Mutating a nanobody against a guanylate cyclase domain-containing protein

The target is a guanylate cyclase domain-containing protein from the Terrabacteria group, possibly just one domain of it.

Target sequence: MQTELPTGTVTFLFTDVEESTRLLAELGTAEYAEALQGHRVVIRAALATHGGSEVDTQGDAFFCAFASARAAVACAETVQSSLAAGPIRVRIGIHTGEALVVDHHYVGID

Starting nanobody, numbered sequentially rather than by an antibody scheme: QVQLQESGGGLVQAGGSLRLSCAASGNISSNADMGWYRQAPGKEREFVAGIEGSVTKYADSVKGRFTISRDNAKNTVYLQMNSLKPEDTAVYYCAAWSDSDRKWYWGQGTQVTVSS

A model of the two together, with the target as the first chain:
Amino acid sequence: MQTELPTGTVTFLFTDVEESTRLLAELGTAEYAEALQGHRVVIRAALATHGGSEVDTQGDAFFCAFASARAAVACAETVQSSLAAGPIRVRIGIHTGEALVVDHHYVGID
Amino acid sequence: QVQLQESGGGLVQAGGSLRLSCAASGNISSNADMGWYRQAPGKEREFVAGIEGSVTKYADSVKGRFTISRDNAKNTVYLQMNSLKPEDTAVYYCAAWSDSDRKWYWGQGTQVTVSS
């Protein structure tokens, strides 16, 4: 299960919504909020499937952690394919580094 | 802490229908992100359907055949499975996201077997 933050060599996955200002203008506030809710369901489902941890979520951006780069890449592929049919597109960045968890927070990453 | 109990699985012939239920208890929001996942023997767990509030999402392989729904008064999520195929055979797991714990809670699973 993906409920614990990994330590040591950790692969991070970041997402943010592409062209959010244009989408908000096109859809309006209520419909954009619904689209964001749907994209959150998709991302969290992909995390559950591939064993990722949600470290933080701020509006339309996700910060996630994986114990392996392979799982993070698979998760990114699942997210992109799952969002392809809907209005929300995301940029995804993946970065592997050494990280330590203290009191549920990563220390010394970047 | 959150506990989830699935029910409604069983043996059904191809083309048939089943309705799964997942009752949630404990510290969980009535509009929490909840969903169904499945795992067939020798395969990885895969997403089937999810719901948060009134927003629903489905895996491509089940769109048009499965419907996820929620009774917030009973804190229960359902999966209506129609037009079942042998490839739908799997253990079906209910899952709920806890915002406070920042993690998924999982049920024990319920077996669905679709015979040809």

Every structure and every change in binding here is a prediction, not a measurement.

Q: Should V55A with W104F be considered a gain-of-binding variant?

A: No, it is predicted to lose a lot of binding. In the parent, V55 in CDR2 rests against the target's Q37, while W104 in CDR3 lies on target R44 and A48 and hydrogen bonds to the R44 backbone. Both side chains shrink and no reliable complex emerges, so neither mutation can be singled out. The starting design remains the parent.

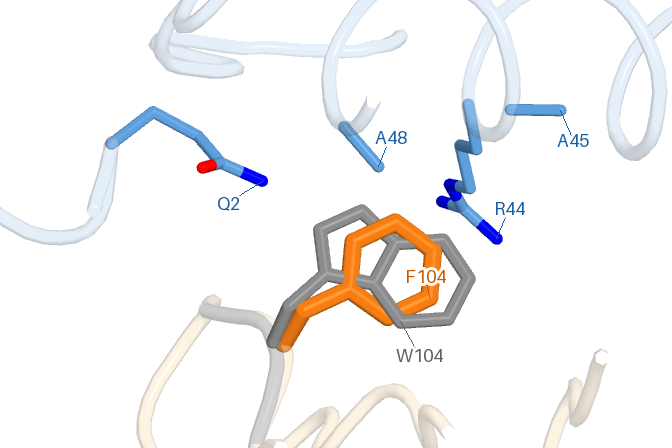
W104F laid onto the parent's pose, with the old side chain gray, the new one orange and target Q2, R44, A45 and A48 blue. The close-ups each come from a single predicted structure, whose polar contacts are dashed; the text goes by what most predictions agree on, which may be fewer bonds.

Q: What's the predicted effect of G53R on binding?

A: Negative, and strongly so. G53 in CDR2 only grazes the target's Q37, and with arginine there the binder finds no convincing placement. The loop may need glycine's flexibility, or a long positive side chain may sit badly near target R40.

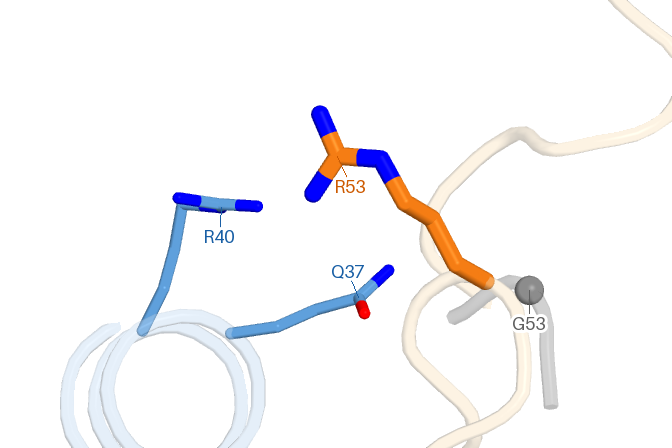
G53R laid onto the parent's pose, beside target Q37 and R40.

Q: Could you tell me if D99P with K103Y makes this a weaker binder?

A: Yes, a much weaker one in the prediction. Both positions are in CDR3, where D99 brushes the target's R44 and K103 has no consistent partner. The mutant has no dependable pose. Proline might distort the loop, but such sparse contacts don't explain the loss.

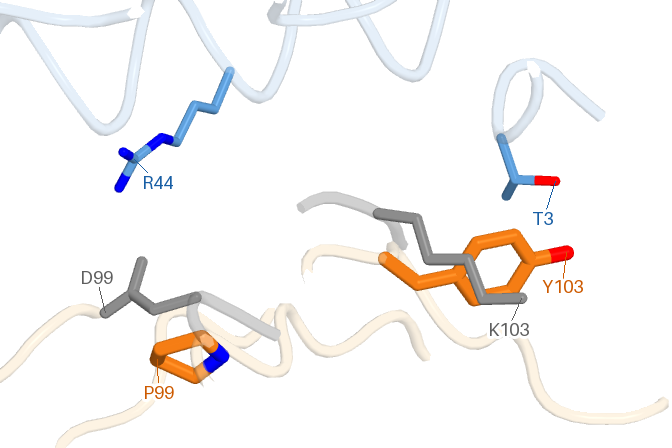
K103Y and D99P laid onto the parent's pose, with target T3 and R44.

Q: Hypothetically, would K57L with W104F make binding worse or better?

A: Better, by prediction, and this design becomes the parent. In CDR2, K57 touches the target's G38, V41 and V42. Leucine keeps the two valines, plausibly a better match for them than a charged lysine. Binder F104 stays on target R44 and A48, giving up tryptophan's backbone hydrogen bond. This design alone can't divide the credit.

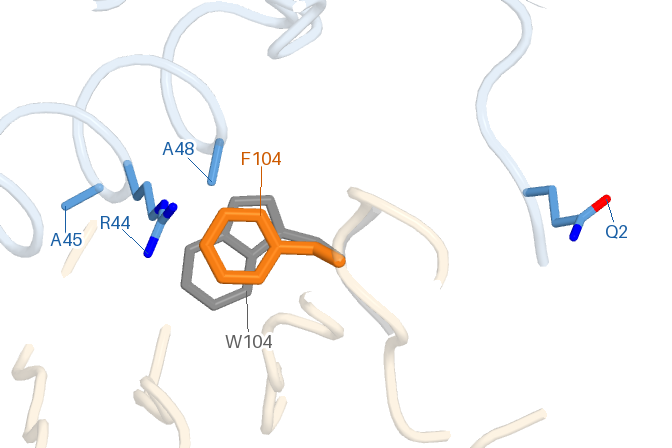
W104F with target Q2, R44, A45 and A48.

Q: Does E52D with R102K count as a gain-of-binding variant?

A: No, it loses predicted binding. In CDR2, D52 keeps the glutamate's contact and backbone hydrogen bond with target Q37, adds another hydrogen bond to it and touches V41. In CDR3, R102's salt bridge to target D56 disappears, and the lysine merely skims E54. That lost bridge is a plausible cause, though the two mutations aren't separated.

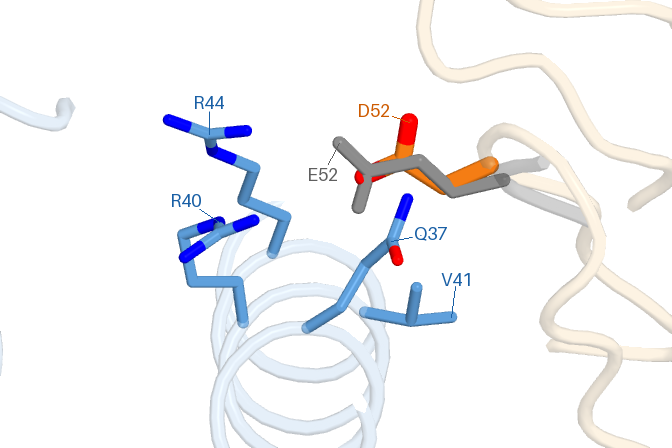
E52D with target Q37, R40, V41 and R44.

Q: What's the expected effect of S54P with F104D?

A: Negative, by a wide margin, with no trustworthy complex. S54 in CDR2 has only a glancing contact with the target's E34, whereas F104 covers target R44 and A48. Aspartate replaces that broad nonpolar face with a small charge, and proline restricts the CDR2 backbone. Either could be responsible.

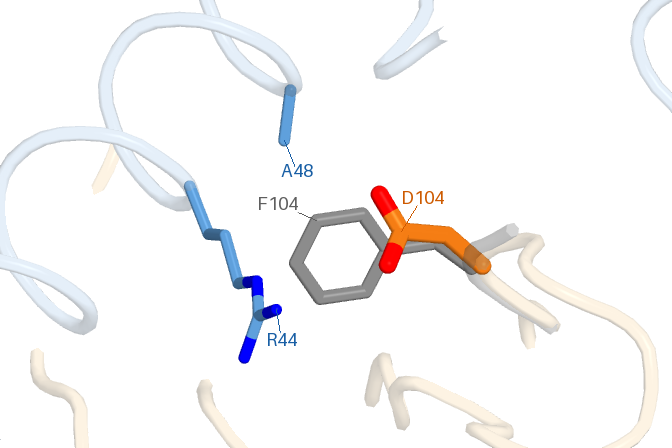
F104D laid onto the parent's pose, with target R44 and A48.

Q: I was wondering whether E52D with W97D makes this a weaker binder.

A: Yes, it is predicted to be far weaker, and no clear binding mode survives. The parent's E52 hydrogen bonds to target Q37, and W97 in CDR3 lies against target R44 and E54. Since the earlier E52D design still docks, suspicion falls on W97D, which removes a ring and puts an acid near the target's E54.

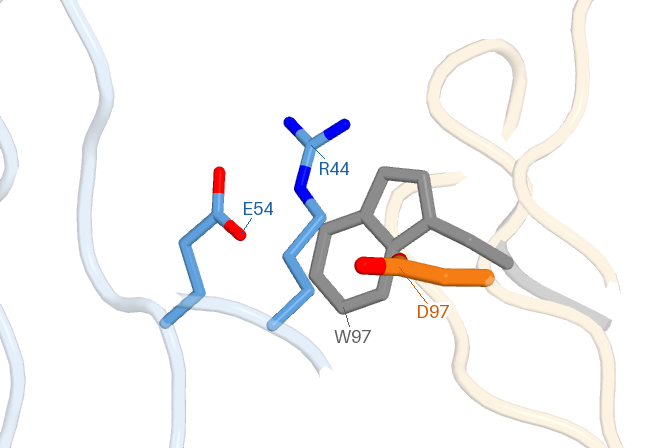
W97D laid onto the parent's pose, with target R44 and E54.

Q: Would W97F make the binder worse or better?

A: Better, the prediction says, and it joins the parent. Phenylalanine keeps tryptophan's contacts with target R44 and E54. Around it, binder D33 now touches R44, binder D99 forms a salt bridge with R44, and binder R102 reaches the target's V55. The smaller ring may preserve the aromatic surface while letting its neighbors settle closer.

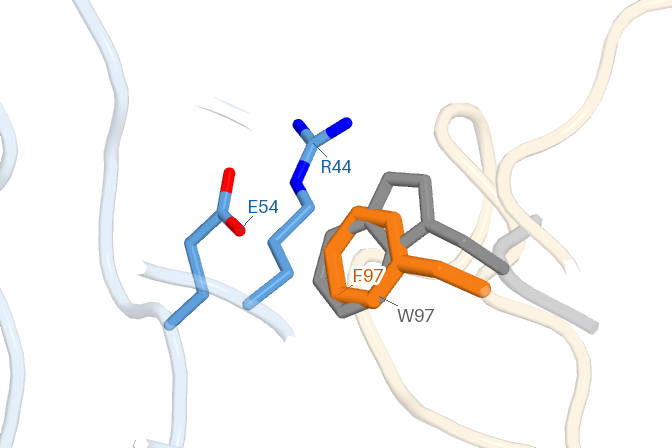
W97F with target R44 and E54.

Q: Should V55A on its own be considered a gain-of-binding variant?

A: No, predicted binding is about neutral, and the parent keeps valine. Alanine still touches the target's Q37. Binder E52 trades its backbone hydrogen bond with Q37 for a salt bridge to target R44, and binder R102 loses the target's V55. The shortening is tolerated here, which leaves its earlier failure alongside W104F unexplained.

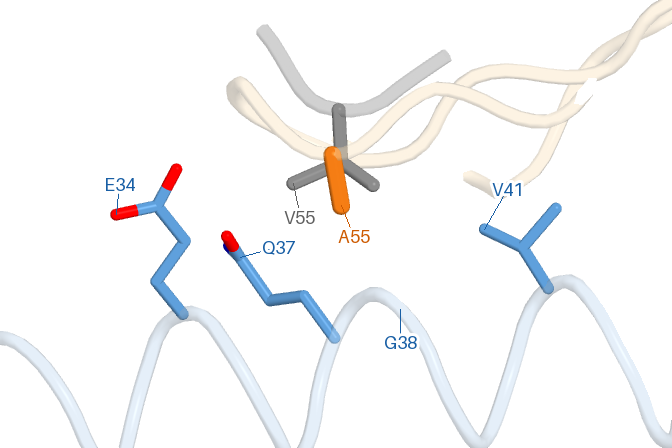
V55A with target E34, Q37, G38 and V41.

Q: What's the modelled effect of D99L with R102L?

A: Negative, heavily. In the parent, D99 pairs with the target's R44. R102 runs along the target strand from E54 to D56, hydrogen bonding to the V55 backbone and forming a salt bridge with D56. Leucine side chains can make none of these polar links, which probably explains why no credible pose remains, though each mutation's share is unknown.

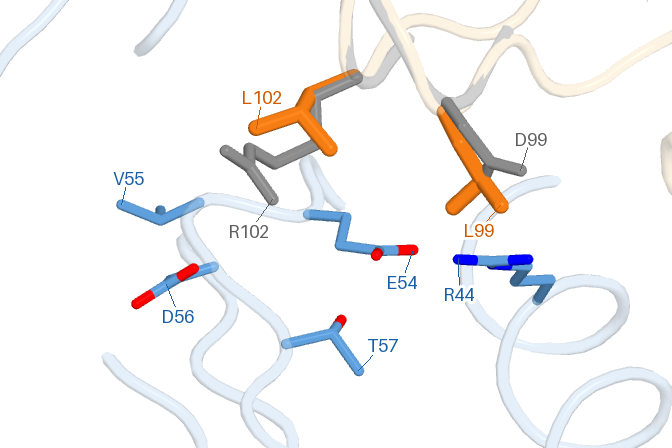
R102L and D99L laid onto the parent's pose, with target R44, E54, V55, D56 and T57.

Q: Might you tell me if V55D makes this a weaker binder?

A: Yes, far weaker by prediction, with no settled complex. Binder V55 leans on the target's Q37, near E34 and V41. Because alanine is tolerated, lost bulk seems an unlikely cause. More likely, a negative charge is unwelcome between an acidic target residue and a nonpolar one.

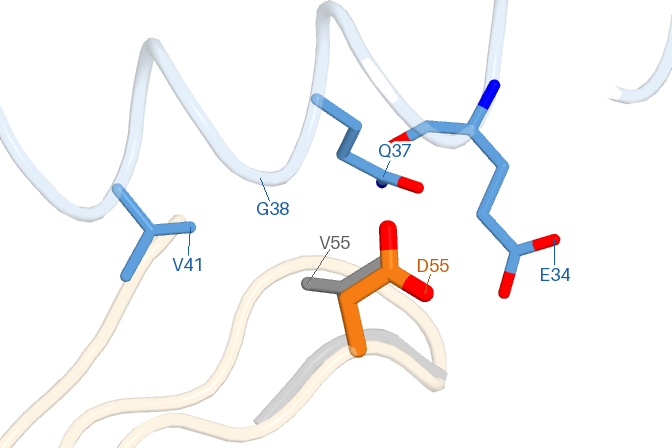
V55D laid onto the parent's pose, with target E34, Q37, G38 and V41.

Q: Hypothetically, would F104Y make binding worse or better?

A: Much worse, as computed. Tyrosine keeps the contacts with target R44 and A48 and even adds a hydrogen bond to the R44 backbone. Meanwhile, binder R102 loses its packing against target E54 and V55. The hydroxyl may nudge CDR3 away from that strand, although the contacts hardly account for so large a drop.

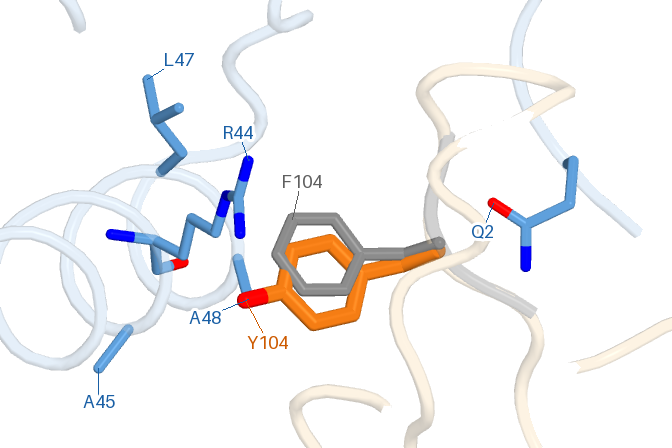
F104Y with target Q2, R44, A45, L47 and A48.

Q: Is L57F a gain-of-binding variant?

A: No, it is expected to lose substantially. Leucine touches both V41 and V42 on the target helix, while phenylalanine holds only V42. Binder Y37 gains target A45 and binder V55 gains target E34, but binder D33 loses R44 and binder R102 loses the target's V55. The rigid ring seems to fit poorly and shift the whole interface.

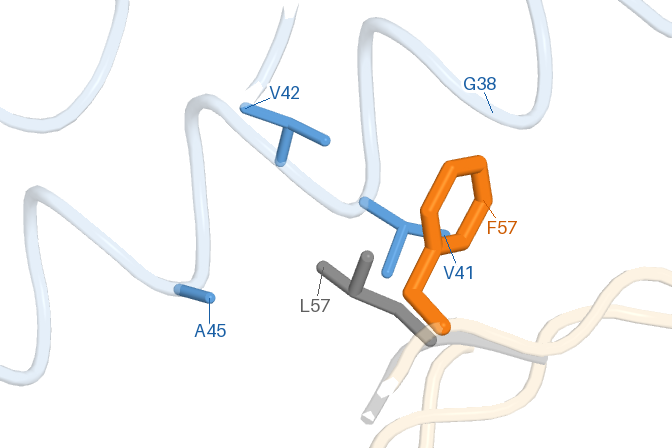
L57F with target G38, V41, V42 and A45.

Q: What's the predicted effect of D33F?

A: Positive, so it is carried into the parent. D33 in CDR1 touches only the target's R44, whereas phenylalanine spans V41, R44 and A45, a largely nonpolar stretch of helix that should suit a ring. Framework Y37 gains a hydrogen bond to the target's A45 backbone and a contact with T49, and binder E52 gains a salt bridge to R44. These apparently outweigh binder R102's lost packing on target E54 and D56.

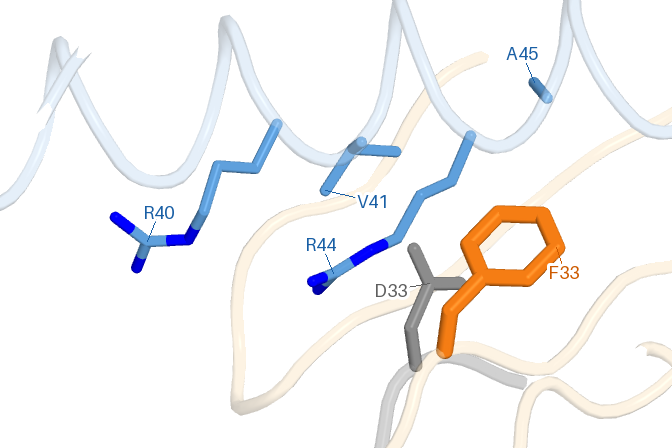
D33F with target R40, V41, R44 and A45.

Q: I was wondering if D99E with K103R makes this a weaker binder.

A: Not weaker, just about equivalent in the prediction, so the parent stands. Binder E99 keeps the salt bridge that aspartate makes with target R44. Binder R103 exchanges lysine's salt bridge to target E4 for a hydrogen bond to the target's H104. Both charges are conserved, which may be why little changes.

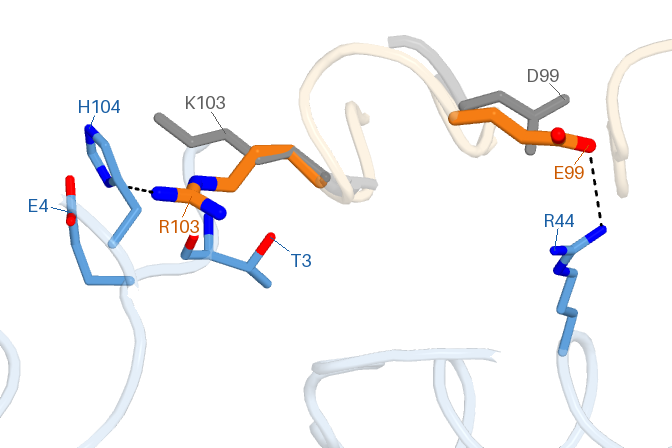
K103R and D99E with target T3, E4, R44 and H104.

Q: Would K103R alone make binding worse or better?

A: Neither better nor worse, by prediction, and lysine stays. Arginine again gives up target E4, this time touching target Q2 as well as hydrogen bonding to H104. The E4 salt bridge appears replaceable, and the matching outcomes suggest that D99E is roughly neutral too.

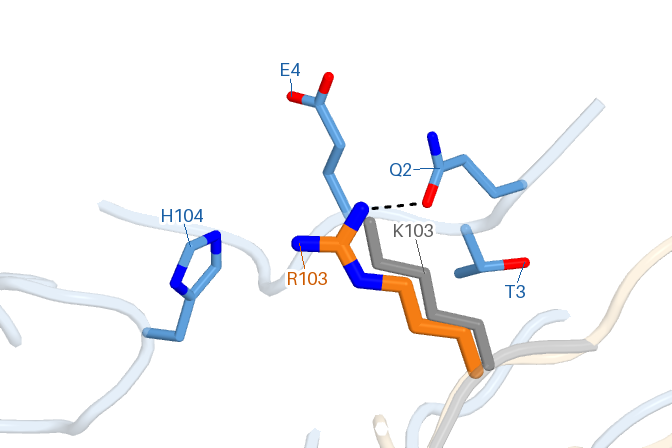
K103R with target Q2, T3, E4 and H104.

Q: Should F104W be considered a gain-of-binding variant?

A: No, it loses predicted binding, and the parent keeps phenylalanine. F104 now contacts target R44, L47 and A48. Restoring tryptophan loses L47, and binder D99 ends up near the like-charged target E54. The smaller ring seems to fit this part of the helix better, which suggests that W104F helps in its earlier pairing with K57L.

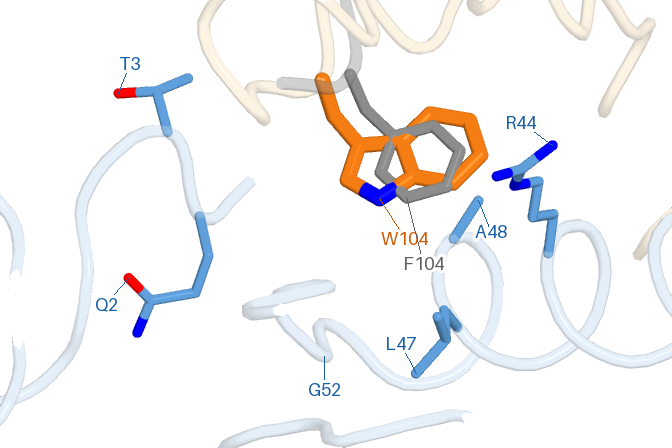
F104W with target Q2, T3, R44, L47, A48 and G52.

The best design overall carries D33F, K57L, W97F and W104F. It is predicted to bind far better than the starting nanobody, with a confidently modelled interface.

Final sequence: QVQLQESGGGLVQAGGSLRLSCAASGNISSNAFMGWYRQAPGKEREFVAGIEGSVTLYADSVKGRFTISRDNAKNTVYLQMNSLKPEDTAVYYCAAFSDSDRKFYWGQGTQVTVSS

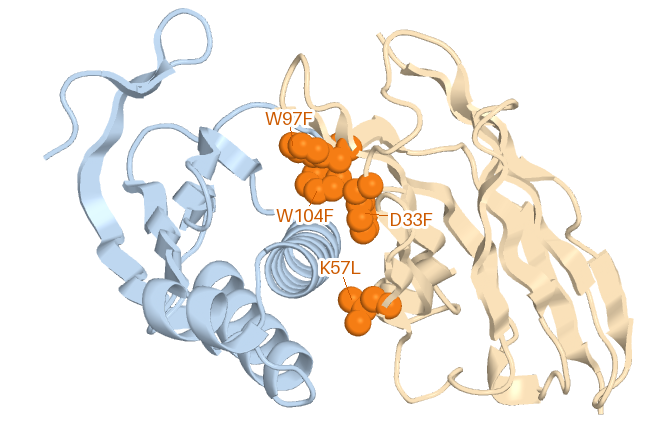
The whole final complex, with the target pale blue, the binder pale orange and the side chains that differ from the start as orange spheres.

So what does this target want? The predictions favor nonpolar cover along its helix from V41 to A48, with R44 at the center. Phenylalanines at binder positions 33, 97 and 104 all contact R44, and each beats the starting residue in a direct comparison. Leucine at binder position 57 covers target V41 and V42, while framework Y37, F47 and W106, never mutated here, cover target A45, A48 and T49 between them.

Around that core, the predictions favor complementary charges. Binder E52 pairs with target R40 and R44, and either acid at binder position 99 pairs with R44. Binder R102 pairs with the target's acidic strand, ending up on E54 despite lying close to the like-charged R44, though it is never tested alone. Binder position 103 accepts lysine or arginine, and position 55 accepts valine or alanine.

The single mutations to avoid, by these predictions, are arginine at binder position 53, aspartate at 55, phenylalanine at 57, and tyrosine or tryptophan at 104. Prolines at 54 or 99, aspartates at 97 or 104, and leucines at 99 and 102 fare badly only in pairs, so those warnings are less certain. On this helix, a well-fitting nonpolar side chain seems to count for more than extra size or an extra hydrogen bond.